Designing a nanobody against a Nocardioides deazaflavin-dependent oxidoreductase

The target was a nitroreductase family deazaflavin-dependent oxidoreductase from Nocardioides sp., possibly one domain of it.

Target sequence: MGTDSVCYLTTTGRRSGRPHRIEIWFLERGDAVYLFSGGGERSDWVRNLQREPHVDLELPGRPSQRYSASVVKDADDGLRREMDVKYYATDPGEHITEWARDSTVVRLTPLA

Starting nanobody, numbered sequentially along the chain: QVQLQESGGGLVQPGGSLRLSCAASGDVSSIYLMGWYRQSPGKQRELVATIFSKGSTNHVYSVKGRFTISRENAKNAWYLQMNSLKPEDTGVYYCHALLESDSLSWGQGTQVTVSS

Modelled complex:
């Protein structure tokens, strides 16, 4: 858990045009990376990437890379449970936490 | 911006109890959830328990039945009641907040030592 605890996302400020870097939790699946926002579309980083979806992401121990970001409309319960298990150590069979259930999900795919 | 301050740590014998407190100040209305983490020397920080602003709680398996996270809304304070303490519970305990902005906030930690 601790070695995979945070990544750093850089979005383009929707008003300033300047880089906006945040520390945030993440889940990797294959080449895709998933981020959860409890604030949803009220959060600056979500609003920024909706205007400019090309973002930089620095995963633990790896150099920053360019990704394309999109809000996931219908993220399934399986994805939400994996994120819950990673950060809140929920047991199998427990219902999804309010955070995992209600968060806006953003998918990042590498630009190649 | 939220500031977190832990208190209540100390030295206790195995089987004993401690109650940790976390006082929050600043923009406390932005707190989405609070958690307690712990770190033993030479190990990584690990989750212990979480509580959401609406009151639901989660505890990791190793502390279920022994530890209880709770909140006192009137004081903007969160607690970790630790019963039946074991030497393996020894570590620095950190209060942690996830804000609605998705920012992470950490306290400075309070030492818990379980030893005869």

All structures and binding outcomes described here were predicted by computation, and none came from an assay.

The first round tried N58G/L98V, and next to the starting design, which served as the reference, the variant was predicted to bind worse. The binder's Asn58, in CDR2, had only grazed the target's Tyr88, Thr90, Glu94 and Thr97, while Leu98 in CDR3 had rested against the target's Trp99. The variant could not be placed reliably. Both swaps shortened a side chain and may have loosened the fit, but their effects could not be separated.

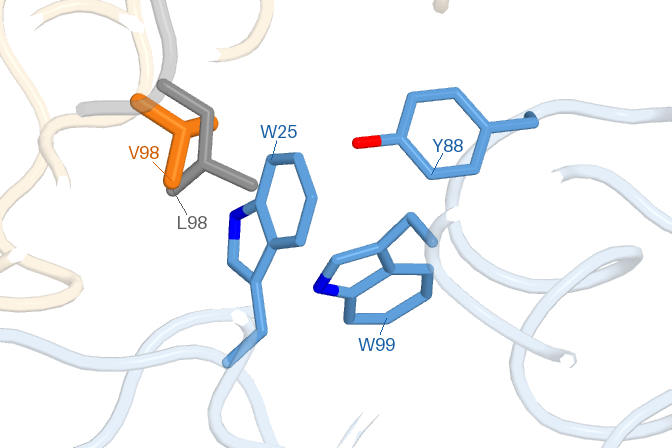
L98V beside the target's Trp25, Tyr88 and Trp99, with the old side chain gray, the new one orange and target residues blue. Dashes in these pictures mark polar contacts in a single prediction; the text follows the consensus of the predictions, so the two can differ.

D102L, in round two, weakened predicted binding. The binder's Asp102, in CDR3, had hydrogen-bonded to the target's Ser37, Ser43 and Trp45 and to the backbone of Gly38. No dependable pose emerged with leucine, whose side chain cannot accept hydrogen bonds and would presumably leave this cluster of donors without a partner.

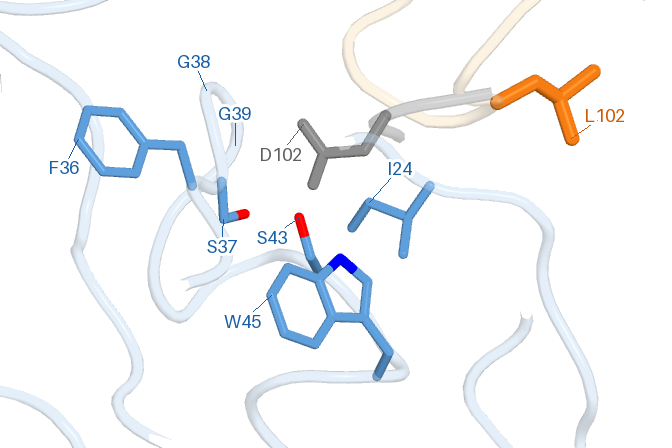
D102L laid onto the earlier pose, near the target's Ser37, Gly38, Ser43 and Trp45.

In round three, predicted binding by the F52L variant resembled that of the reference. Phe52 in CDR2 had lain against the target's Thr97, Glu98 and Trp99. The leucine's contacts remained uncertain, but the outcome suggested that the aromatic ring contributed little. The starting design stayed the reference.

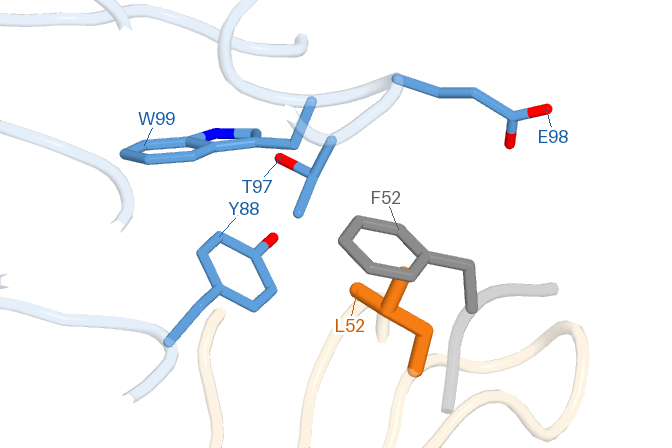
F52L with the target's Tyr88, Thr97, Glu98 and Trp99.

Round four combined F52Q/L98Y, and next to the reference this variant was predicted to bind far better. Gln52 gave up the phenylalanine's contacts and settled against the target's Tyr88. Where Leu98 had met only Trp99, the binder's Tyr98 packed against both Trp25 and Trp99 and hydrogen-bonded to Trp99 and the Gly38 backbone. An aromatic ring tipped with a hydroxyl seemed well suited to a site offering both tryptophan surfaces and polar partners.

Elsewhere, the binder's Thr50 gained a hydrogen bond to the target's Tyr88 backbone, its Leu47 traded Tyr88 for Tyr87, and its Gln44 reached Asp4. This round alone could not divide the credit between the swaps, and both went into the new reference.

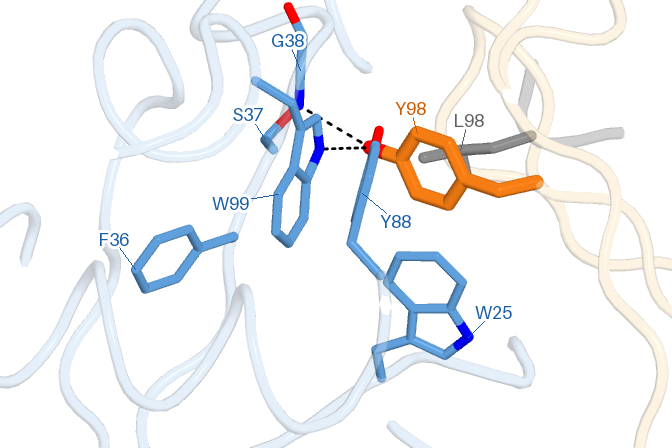
L98Y among the target's Trp25, Gly38, Tyr88 and Trp99.

M34I, in round five, improved predicted binding and was carried forward. Neither methionine nor isoleucine at this CDR1 position kept up any contact with the target, so the interface did not explain the gain. This side chain usually points into a nanobody's core, where isoleucine may have steadied the loop.

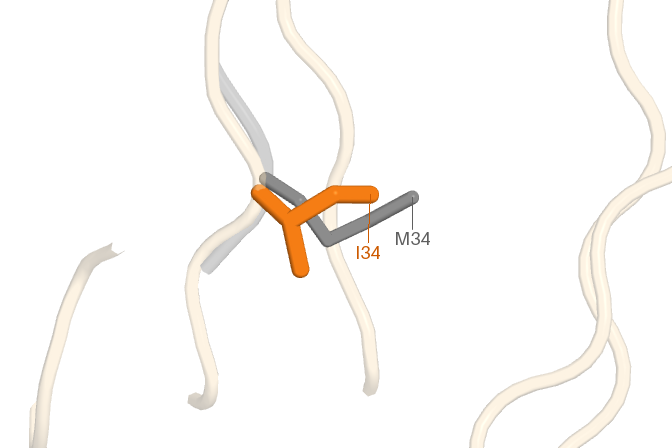
M34I, with no target residue close enough to be drawn.

In round six, predicted binding by the Y98I variant fell far behind that of the reference. The binder's Tyr98 had bridged the target's Trp25 and Trp99 while making its hydrogen bonds, and the isoleucine variant had no trustworthy pose. A shorter, purely aliphatic side chain probably could not span the site, and it had no polar group to offer.

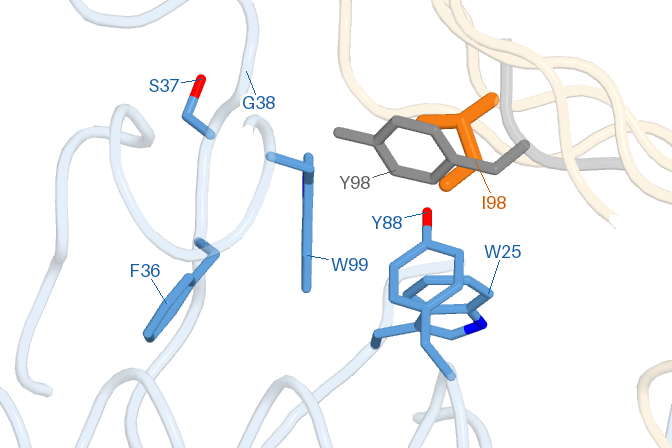
Y98I with the target's Trp25, Gly38, Tyr88 and Trp99.

Round seven tested D102T, which next to the reference was expected to bind far worse. By now the binder's Asp102 also hydrogen-bonded to the target's Gly39 backbone, in addition to Ser37, Gly38, Ser43 and Trp45. The threonine variant could not be positioned with confidence. Polarity alone was apparently insufficient, since one neutral hydroxyl cannot serve as many donors as a carboxylate.

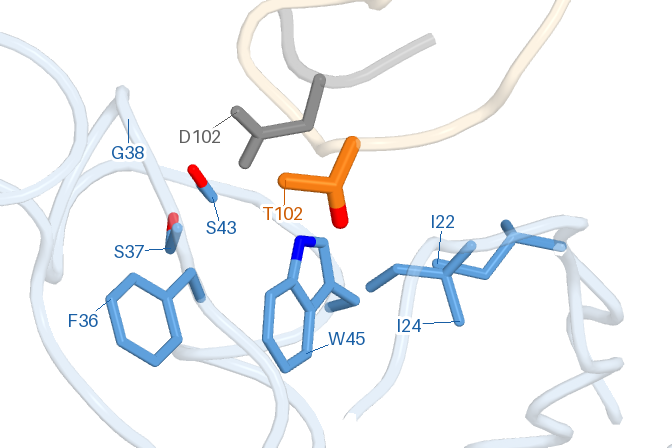
D102T near the target's Ser37, Gly38, Ser43 and Trp45.

Y98L, in round eight, sharply weakened predicted binding and left the pose unresolved. It restored the binder's original leucine while keeping Gln52 and Ile34, and so isolated the tyrosine. Those two swaps could not sustain the gain without it, most likely because the design relied on its contacts with the target's Trp25, Trp99 and Gly38.

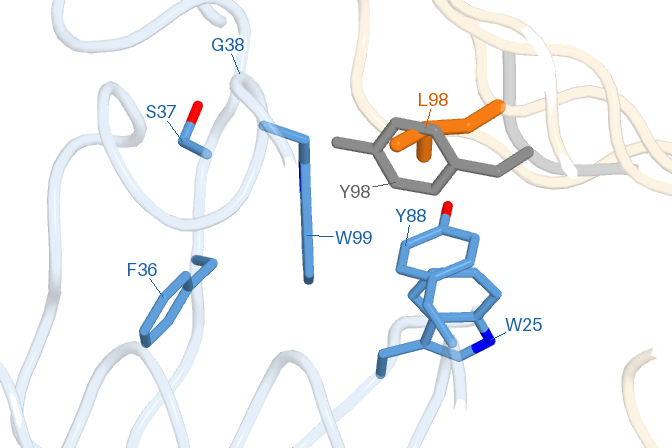
Y98L beside the target's Trp25, Gly38, Tyr88 and Trp99.

In round nine, modelled binding by the D102I variant trailed that of the reference by a wide margin. The binder's Ile102 lost all the aspartate's hydrogen bonds and leaned on the target's Ile24 instead, and the pose moved. The binder's Glu100 picked up contacts with Gly38 and its Ser101 a backbone hydrogen bond with Trp25, but its Tyr32 left Trp99 and its His96 left Trp25. The new contacts seemed a poor exchange for the carboxylate's network.

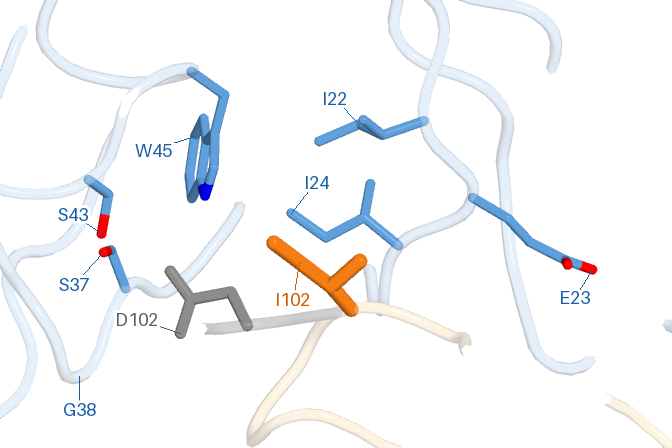
D102I with the target's Ile24, Ser37, Gly38, Ser43 and Trp45.

Round ten brought N58D, and next to the reference the variant was predicted to bind far worse. The binder's Asn58 had by this stage settled against the target's Ala89 and Thr90, whereas aspartate gave no reliable placement. The two side chains are nearly identical in shape, which suggested that the lost amide or the added charge mattered, perhaps because this target loop already carries Asp91 and Glu94.

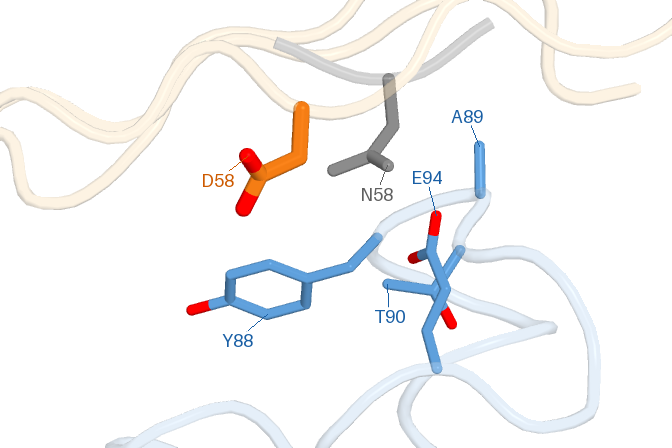
N58D laid onto the earlier pose, beside the target's Tyr88, Ala89, Thr90 and Glu94.

N58T, in round eleven, also cut predicted binding heavily, again without a clear pose. Threonine is neutral, so charge could not be the whole story at this position. The shape and amide of the binder's asparagine may both have mattered against the target's Ala89 and Thr90, although these modest contacts did not account for so large a loss.

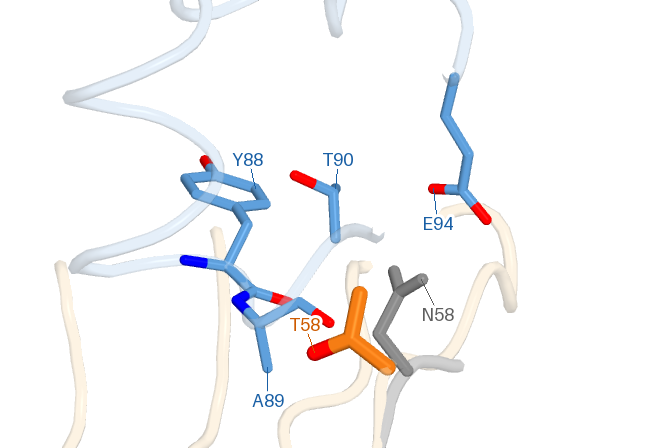
N58T laid onto the earlier pose, near the target's Tyr88, Ala89, Thr90 and Glu94.

In round twelve, predicted binding by the L33D variant fell well short of the reference. Leu33 in CDR1 had packed against the target's Trp25 and Tyr88. Aspartate stayed against Tyr88 and hydrogen-bonded to it, but lost Trp25. The binder's His96 also lost its hydrogen bond to Trp25, while its Gln52 gained contact with Thr97. The new hydrogen bond probably could not repay the cost of burying a charge among aromatic rings.

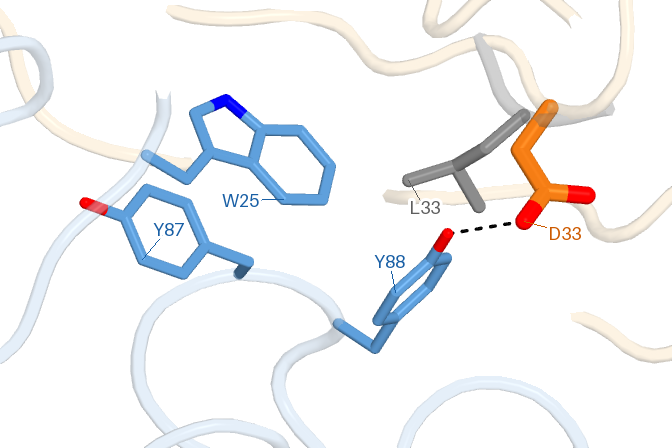
L33D with the target's Trp25, Tyr87 and Tyr88.

Round thirteen paired T50K/N58K, and next to the reference this variant was expected to bind far worse. The binder's Thr50, in CDR2, had packed against the target's Tyr88 and hydrogen-bonded to its backbone, with Asn58 against the adjoining Ala89 and Thr90. No convincing pose was found. Two long, charged side chains may have crowded this stretch despite the acidic residues nearby, though neither could be singled out.

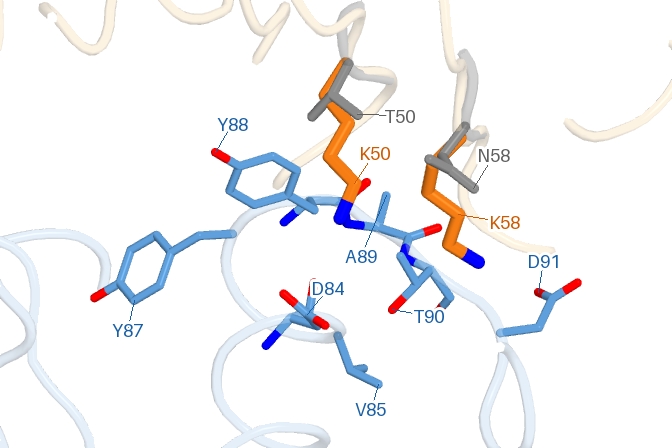
T50K/N58K laid onto the earlier pose, near the target's Asp84, Tyr88, Ala89, Thr90 and Asp91.

T50S/Y98F, in round fourteen, greatly weakened predicted binding and left the placement uncertain. Serine lacked a methyl group that may have helped the binder's Thr50 pack against the target's Tyr88. Phenylalanine kept the ring of Tyr98 but lacked the hydroxyl that presumably bonded to the target's Gly38 and Trp99. The result fitted a need for that hydroxyl, but with two swaps it could not establish one.

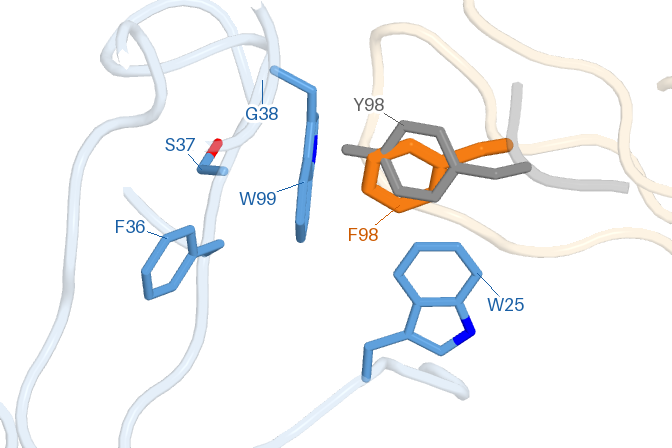
Y98F with the target's Trp25, Ser37, Gly38 and Trp99.

In round fifteen, predicted binding by the Y32R variant surpassed that of the reference, and it became the new reference. Tyr32 in CDR1 had rested on the target's Trp99, whereas Arg32 lay against Gly38. The long, flexible side chain may have fitted better along that loop, which the binder's Tyr98 and Asp102 also engaged. No salt bridge appeared, so the contacts offered only a partial explanation.

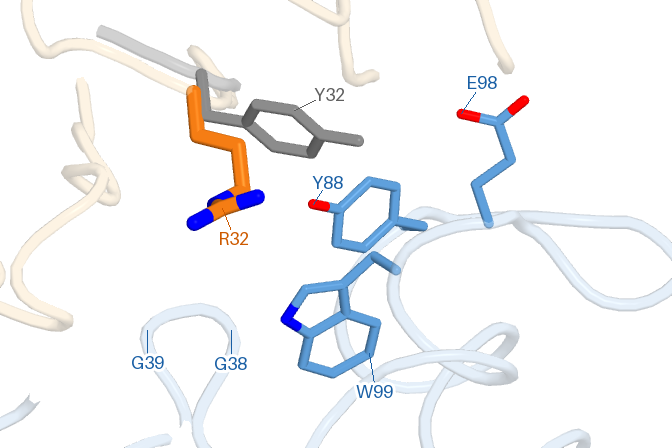
Y32R among the target's Gly38, Gly39, Glu98 and Trp99.

Round sixteen tried R32L/N58F, and next to the reference the variant was predicted to bind far worse, with no dependable pose. The swaps replaced the binder's Arg32, against the target's Gly38, and its Asn58, against Ala89 and Thr90, with hydrophobic residues. Either could have been responsible, although every other variant lacking Asn58 had also fared worse.

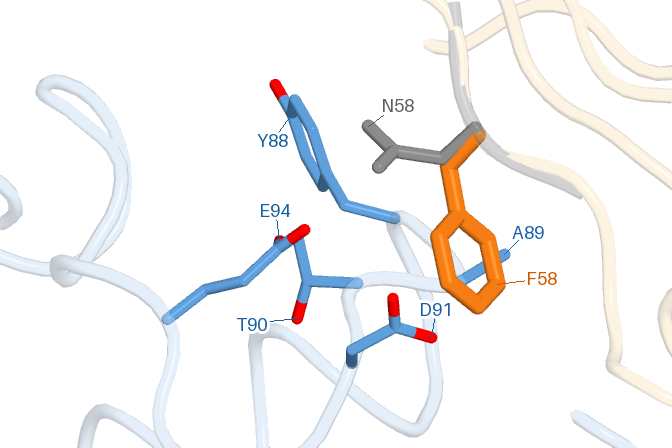
N58F laid onto the earlier pose, beside the target's Ala89, Thr90, Asp91 and Glu94.

The best design overall was therefore the one from round fifteen, carrying Y32R/M34I/F52Q/L98Y. It had a confidently modelled interface and was predicted to bind far better than the starting nanobody.

Final sequence: QVQLQESGGGLVQPGGSLRLSCAASGDVSSIRLIGWYRQSPGKQRELVATIQSKGSTNHVYSVKGRFTISRENAKNAWYLQMNSLKPEDTGVYYCHAYLESDSLSWGQGTQVTVSS

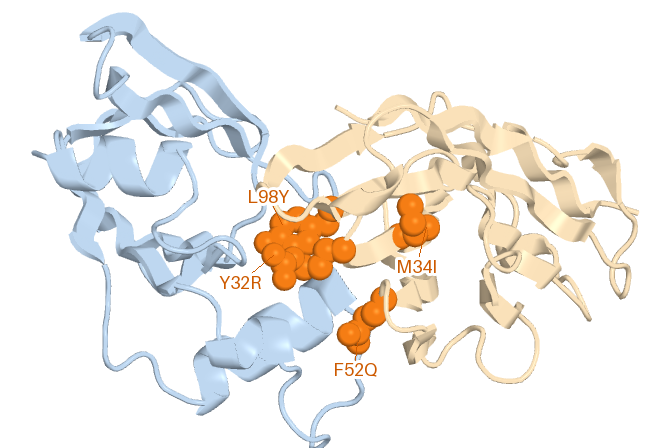
The whole final complex, with the target pale blue, the binder pale orange and side chains that differ from the start as orange spheres.

For this target, the predictions favored two anchors in the binder's CDR3: tyrosine at 98, packing against the target's Trp25 and Trp99 and bonding to Trp99 and Gly38, and aspartate at 102, accepting hydrogen bonds from Ser37, Gly38, Gly39, Ser43 and Trp45. Around them, they favored hydrophobic Leu33 against the target's Trp25 and Tyr88, and compact, neutral Asn58 against Ala89 and Thr90. The binder's Thr50 and Gln52 sat well against Tyr88, though neither was tested alone. Arginine was preferred to tyrosine at 32, and isoleucine to methionine at 34. At the edges, the binder's Lys54 and Lys64 formed modelled salt bridges with the target's Glu98 and Asp91, but were never varied.

The predictions argued against aliphatic residues at binder position 98, loss of the carboxylate at 102, an acidic residue at 33, and replacement of Asn58.